Editing a nanobody against a Hyphomicrobium aryl-sulfate sulfotransferase

The surface that the nanobody covered was mostly helical, with acidic and basic side chains set among leucine and aromatic rings. It belonged to an aryl-sulfate sulfotransferase from an unclassified Hyphomicrobium, and the sequence used may be just one domain of that protein.

Target: MSRPVKRSFSLRGHQTSISLEQPFWDALKDAAEKEGKTPAAIVAEIDEARGDSGLSGAVRMWILDYFRRRRALEDYNGGNRD

Starting nanobody: QVQLVESGGGLVQAGGSLRLACIASGRIFGLLDMAWFRQAPGKEREFVAAISHSGRSTYYGESVKGRFTISRDNAKNTVYLQMNRLKPEDTAVYFCAAGVVVKSSLPDPKKYAFWGQGTQVTVSS

Residues are numbered sequentially along each chain, not by an antibody scheme. The structures and binding effects described here are plausible, but they were computed and never measured. Each mutant was made from, and compared with, the best design so far, called the working design.

The first mutant put glycine in place of Ser104 and isoleucine in place of Ser105, both in the binder's CDR3 loop. Ser104 had hydrogen-bonded to the target's Lys37 and Glu45, while Ser105 had only brushed Glu35 and Lys37. The pair was predicted to weaken binding and was dropped. Glycine kept a backbone bond to Glu45 but lacked serine's hydroxyl, the binder's Lys103 lost its own backbone bond to Glu45, and isoleucine gained nothing. The missing polar contacts probably mattered.

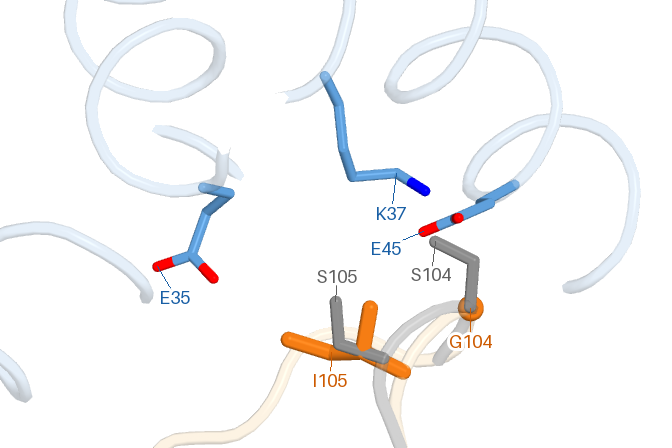
Gly104 and Ile105 near Glu35, Lys37 and Glu45, with old side chains gray, new ones orange and target residues blue. Throughout, dashed lines are the polar contacts of just the one model drawn; the text follows the consensus of the predictions, so the two can differ.

Next came valine in place of Leu32, in CDR1, and phenylalanine in place of Val100, in CDR3. Leu32 had grazed the target's Leu73, and Val100 had nestled against its Tyr66, Arg69 and Arg70. The calculation strongly disfavored this mutant and could not place it reliably on the target. A ring may have been too bulky for valine's site, though the edits were not separated.

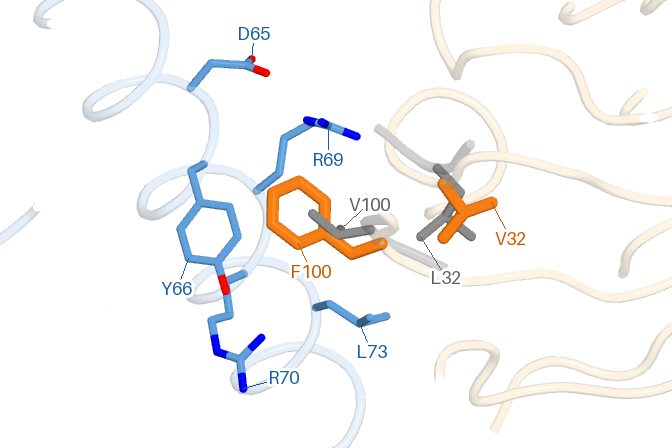
Phe100 and Val32 with the target's Asp65, Tyr66, Arg69, Arg70 and Leu73.

Asparagine in place of Asp33 was paired with arginine in place of Ser105. Asp33, in CDR1, had formed a salt bridge with the target's Arg69, whereas Ser105 had lain at the fringe. This mutant came out far behind in the prediction, with no trustworthy complex. Asparagine resembles aspartate but lacks its charge, which could explain the loss, as could a new positive charge near the target's Lys37.

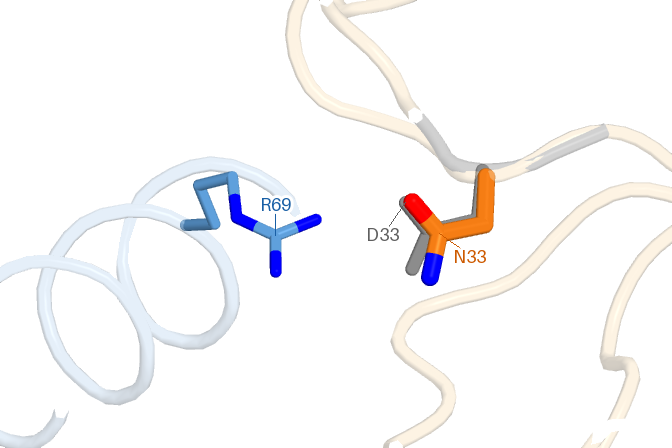
Asn33 beside the target's Arg69, overlaid on the earlier design's pose.

Another mutant combined isoleucine in place of Leu32, proline in place of Asp33 and glutamate in place of Val100. These positions had supplied the light touch on the target's Leu73, the bridge to Arg69 and the packing around Tyr66. The combination was expected to hurt badly, and its binding geometry was uncertain. Proline removes a charge and constrains the backbone, and glutamate is costly to bury, so several causes were plausible.

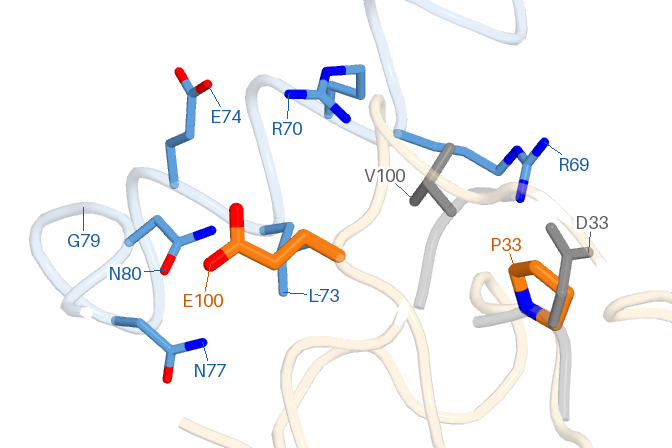
Glu100 and Pro33, overlaid on the earlier pose, with target residues including Arg69, Arg70 and Leu73.

The starting design then received tyrosine in place of Leu31, arginine in place of Lys103 and leucine in place of Phe114. In CDR1, Leu31 had rested on the target's Arg69 and made a backbone hydrogen bond with it. In CDR3, Lys103 had engaged the target's Glu45 and Glu48, and Phe114 had covered Leu73 and Asn77. Together the edits were predicted to strengthen binding, and this became the working design. Tyrosine extended the packing to Ala72, arginine kept lysine's bonds while also lying against Glu45, and leucine settled on Tyr76. Broader packing may have helped, but no single edit could be credited.

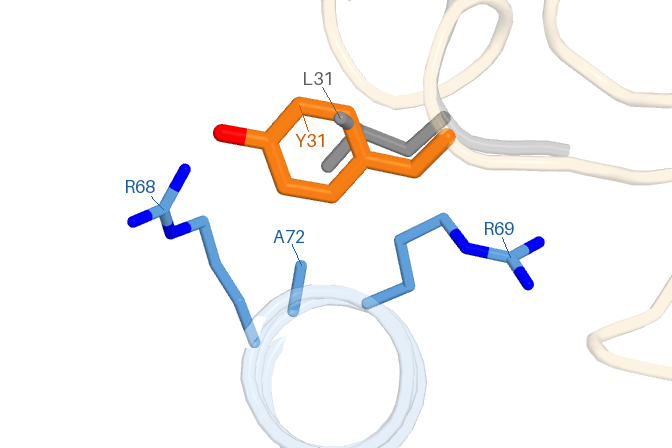
Tyrosine in place of Leu31, beside the target's Arg68, Arg69 and Ala72.

Methionine in place of His53 came with glutamate in place of Ser104. His53, in CDR2, had leaned on and hydrogen-bonded to the target's Arg69, and Ser104 had bonded to Lys37 and Glu45. Predicted binding weakened sharply, and no convincing complex emerged. Repulsion between the new glutamate and the target's Glu45 was one likely cause.

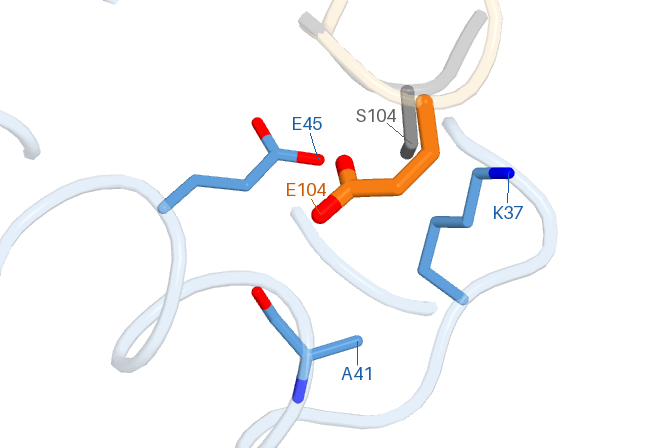
Glu104, overlaid on the earlier pose, near the target's Lys37, Ala41 and Glu45.

Aspartate in place of Ala113 altered a CDR3 residue that had sat against the target's Leu73. The prediction was essentially unchanged, so alanine stayed. Aspartate kept that contact and added a salt bridge to the target's Arg70. Such a bridge may only repay the cost of pulling water away from both charges.

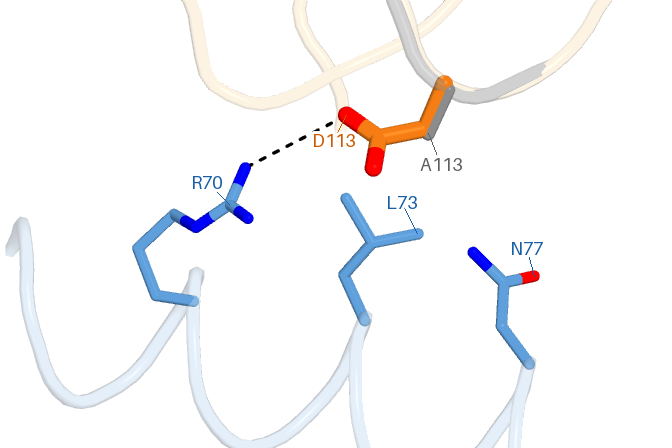
Asp113 with the target's Arg70, Leu73 and Asn77.

Within CDR3, one mutant had leucine in place of Val100, isoleucine in place of Ser105 and isoleucine in place of Leu114. The old residues had, respectively, filled the site by the target's Tyr66, skimmed Lys37 and rested on Tyr76. The set was heavily disfavored by the calculation. Without a dependable model of the complex, the cause remained open.

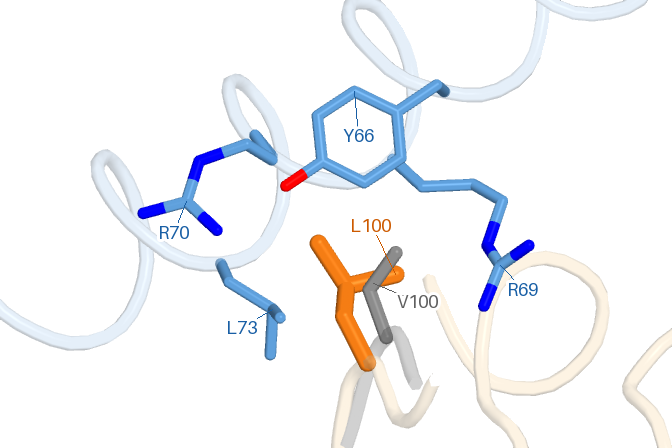
Leu100 among the target's Tyr66, Arg69, Arg70 and Leu73.

Threonine in place of Val101 changed a CDR3 residue with no steady hold on the target. This edit was predicted to strengthen binding greatly and joined the working design. Threonine hydrogen-bonded to the target's Glu35, and the binder's Lys111 gained a salt bridge to the same glutamate. Threonine has nearly valine's shape, with a hydroxyl replacing one methyl group, so it probably gave the carboxylate a partner without disturbing the loop.

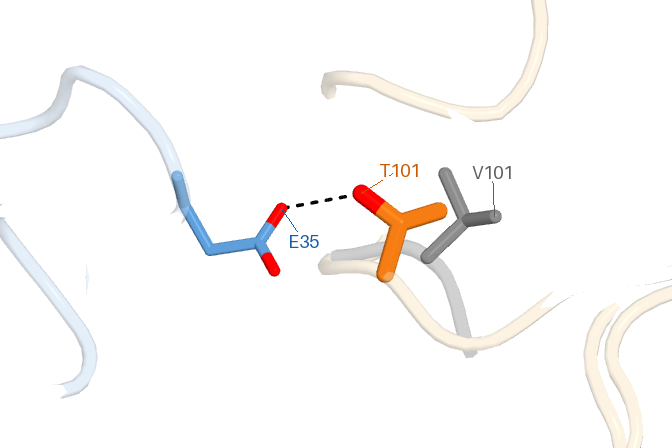
Threonine in place of Val101, next to the target's Glu35.

The following mutant carried isoleucine in place of Tyr31, leucine in place of Val102 and glycine in place of Ala113. Tyr31 had covered the target's Arg69 and Ala72, Val102 in CDR3 had pressed against Glu35, Lys37 and Trp62, and Ala113 by now only grazed Leu73. It came out behind in the prediction. Leucine reached further, to Ile42 and Glu45, but the Ala72 contact and glycine's touch on Leu73 were gone. So were bonds from the binder's His53, Ser104 and Lys111 to the target's Asp65, Lys37 and Glu35, respectively. These scattered losses may have outweighed the added packing.

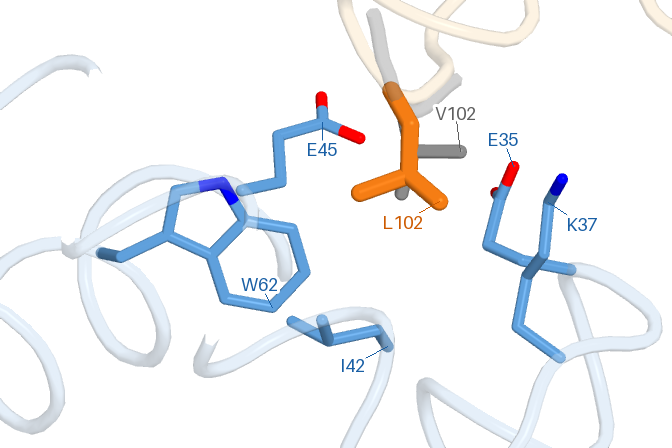
Leu102 with the target's Glu35, Lys37, Ile42, Glu45 and Trp62.

Leucine in place of Val100 was then tested alone, where valine had met the target's Tyr66, Arg69 and Arg70. It was expected to hurt substantially. Leucine touched the same residues, so the contacts did not explain the result. The site may need valine's compact shape, an inference consistent with the earlier mutants at this position.

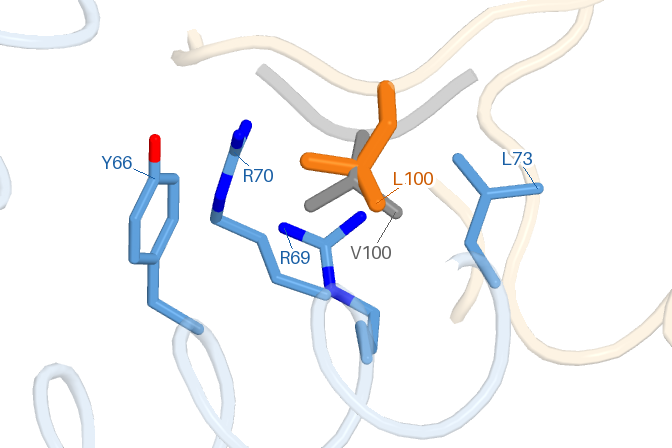
The lone Leu100 edit, with the target's Tyr66, Arg69, Arg70 and Leu73.

In CDR1, tryptophan in place of Tyr31 accompanied tyrosine in place of Leu32. The old pair had lain over the target's Arg69 and Ala72 and, lightly, Leu73. The calculation disfavored the mutant. Tryptophan added contact with the target's Arg68, while tyrosine bonded to the backbone of Ala72 and packed against Ala72, Leu73 and Tyr76. However, the binder's Ile28 lost its hold on Leu73, suggesting that the larger rings displaced existing packing.

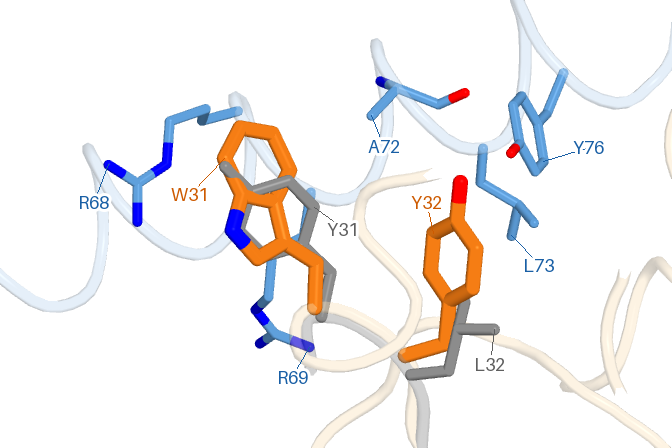
Trp31 and Tyr32 along the target's Arg68, Arg69, Ala72, Leu73 and Tyr76.

Phenylalanine in place of His53 was combined with isoleucine in place of Val102. His53 had hydrogen-bonded to the target's Asp65 and Arg69, and Val102 had touched Glu35, Lys37 and Trp62. The mutant came out about level in the prediction and was not kept. Phenylalanine still lay on Arg69 but lost the hydrogen bonds, isoleucine reached Ile42 and Glu45, and the binder's Ser104 let go of Lys37. Gains and losses may have canceled, or each may have mattered little.

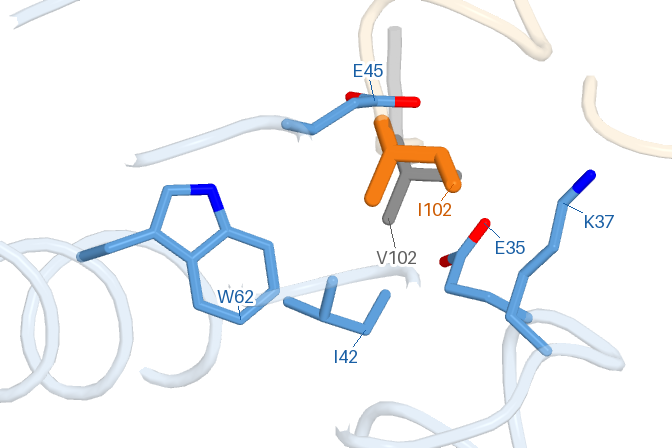
Ile102 with the target's Glu35, Lys37, Ile42, Glu45 and Trp62.

Lysine in place of Arg27, tryptophan in place of Tyr31 and tyrosine in place of Ser104 were tried together. Arg27, in CDR1, had skimmed the target's Tyr76, Tyr31 had covered Arg69 and Ala72, and Ser104 had bonded to Lys37 and Glu45. These edits were predicted to weaken binding. Lysine made no steady contact, tryptophan again reached Arg68, and the binder's Leu32 closed on Leu73. Tyrosine traded serine's side-chain bonds for packing on Glu45 and a bond to Glu48, possibly a poor exchange.

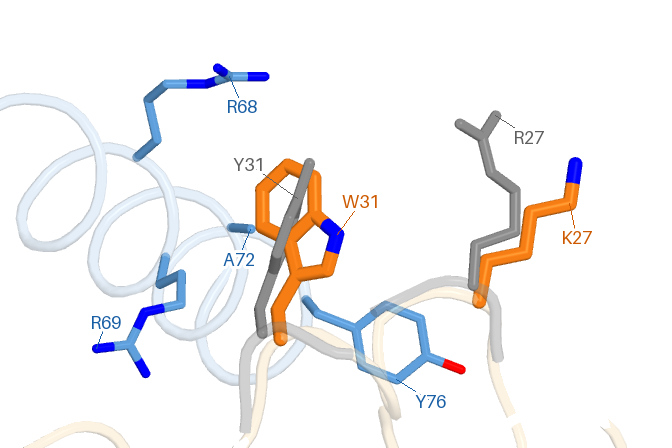
Trp31 and Lys27 with the target's Arg68, Arg69, Ala72 and Tyr76.

Isoleucine in place of Val102 returned, now with asparagine in place of Ser105. Valine had sat against the target's Glu35, Lys37 and Trp62, and serine had just brushed Lys37. The pair was favored by the calculation and entered the working design. Isoleucine added packing on Glu45, and asparagine hydrogen-bonded to both the side chain and backbone of Glu35. Elsewhere in the binder, Leu32 settled onto the target's Leu73, Ser104 released Lys37, and Lys111 exchanged its bonds to Glu35 for packing. Asparagine's amide plausibly suited this glutamate, although neither edit was tested alone.

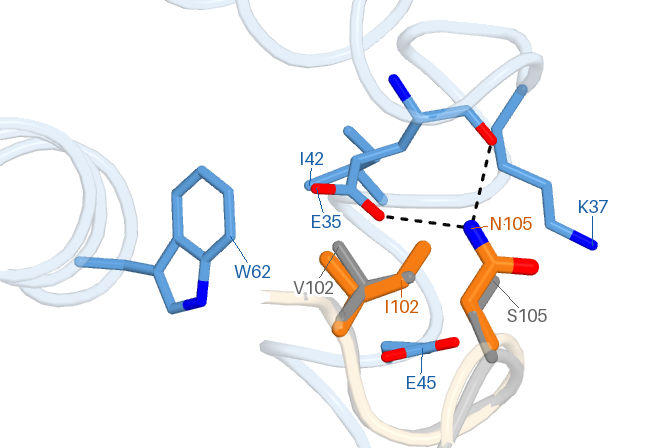
Ile102 and Asn105 with the target's Glu35, Lys37, Ile42, Glu45 and Trp62.

A further mutant had methionine in place of Gly26, glutamine in place of Tyr31 and asparagine in place of Arg103. Gly26, in CDR1, had grazed the target's Tyr76, Tyr31 had covered Arg69 and Ala72, and Arg103 had bridged to Glu48. The calculation showed no real preference, and the working design stood. Methionine packed on Tyr76, and the binder's Ile28 took up the Ala72 contact that glutamine lost. The Glu48 bridge disappeared, as did Ile102's packing on the target's Glu45, so the bridge seemed replaceable in this setting.

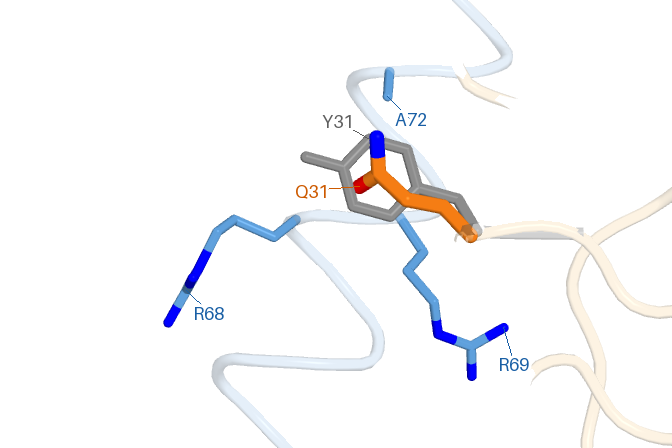
Gln31 beside the target's Arg68, Arg69 and Ala72.

Leucine in place of Tyr31 came with isoleucine in place of Thr101 and glycine in place of Asn105. Tyrosine had reached the target's Arg69 and Ala72, and both CDR3 residues had hydrogen-bonded to Glu35. This mutant fell far behind in the prediction. Leucine lost Ala72, and neither isoleucine nor glycine held the target. The binder's Ser104 regained Lys37, but Ile102 and Lys111 drew away from Glu45 and Glu35. Leaving Glu35 without these partners was the likeliest cause, given threonine's earlier effect alone.

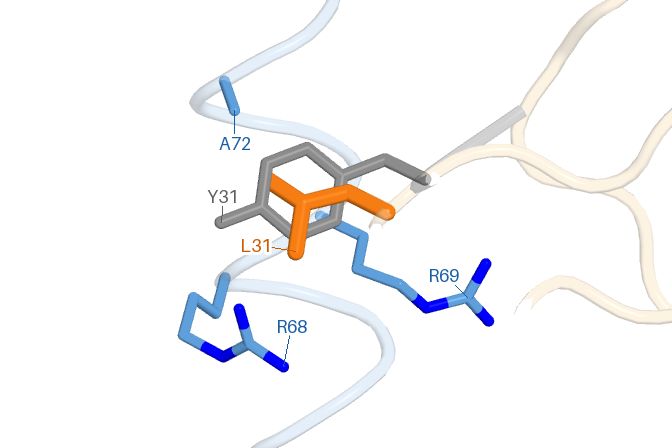
Leu31 beside the target's Arg68, Arg69 and Ala72.

The best design overall carried Tyr31, Thr101, Ile102, Arg103, Asn105 and Leu114. It came out far ahead of the start in the prediction, with a confidently modelled interface.

Final nanobody: QVQLVESGGGLVQAGGSLRLACIASGRIFGYLDMAWFRQAPGKEREFVAAISHSGRSTYYGESVKGRFTISRDNAKNTVYLQMNRLKPEDTAVYFCAAGVTIRSNLPDPKKYALWGQGTQVTVSS

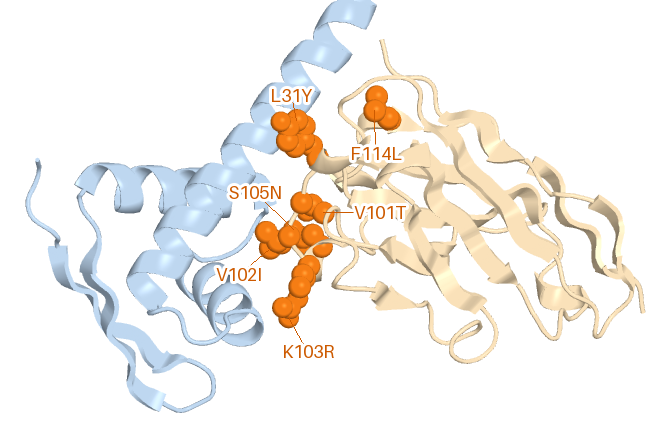
The final complex, with the target pale blue, the binder pale orange and side chains that differ from the start as orange spheres.

The predictions favored a binder that offered small polar partners to the target's acidic patch. The clearest case was threonine at 101, facing the target's Glu35, supported less directly by asparagine at 105. Serine at 104 served the target's Glu45, and isoleucine at 102 packed toward Trp62. Around the target's Arg69, the favored binder kept compact valine at 100, aspartate's negative charge at 33, a ring at 53 and tyrosine at 31, whose backbone bond survived various side chains. Its Val2, Ile28, Leu32 and Leu114 gave nonpolar cover to the target's Leu73 and Tyr76.

The calculations argued against enlarging Val100 or returning position 101 to a nonpolar side chain. Mutants that replaced Asp33 or Ser104, or put tryptophan at 31, also fell behind, though always alongside other edits. An added salt bridge or wider contact was not enough by itself to strengthen predicted binding.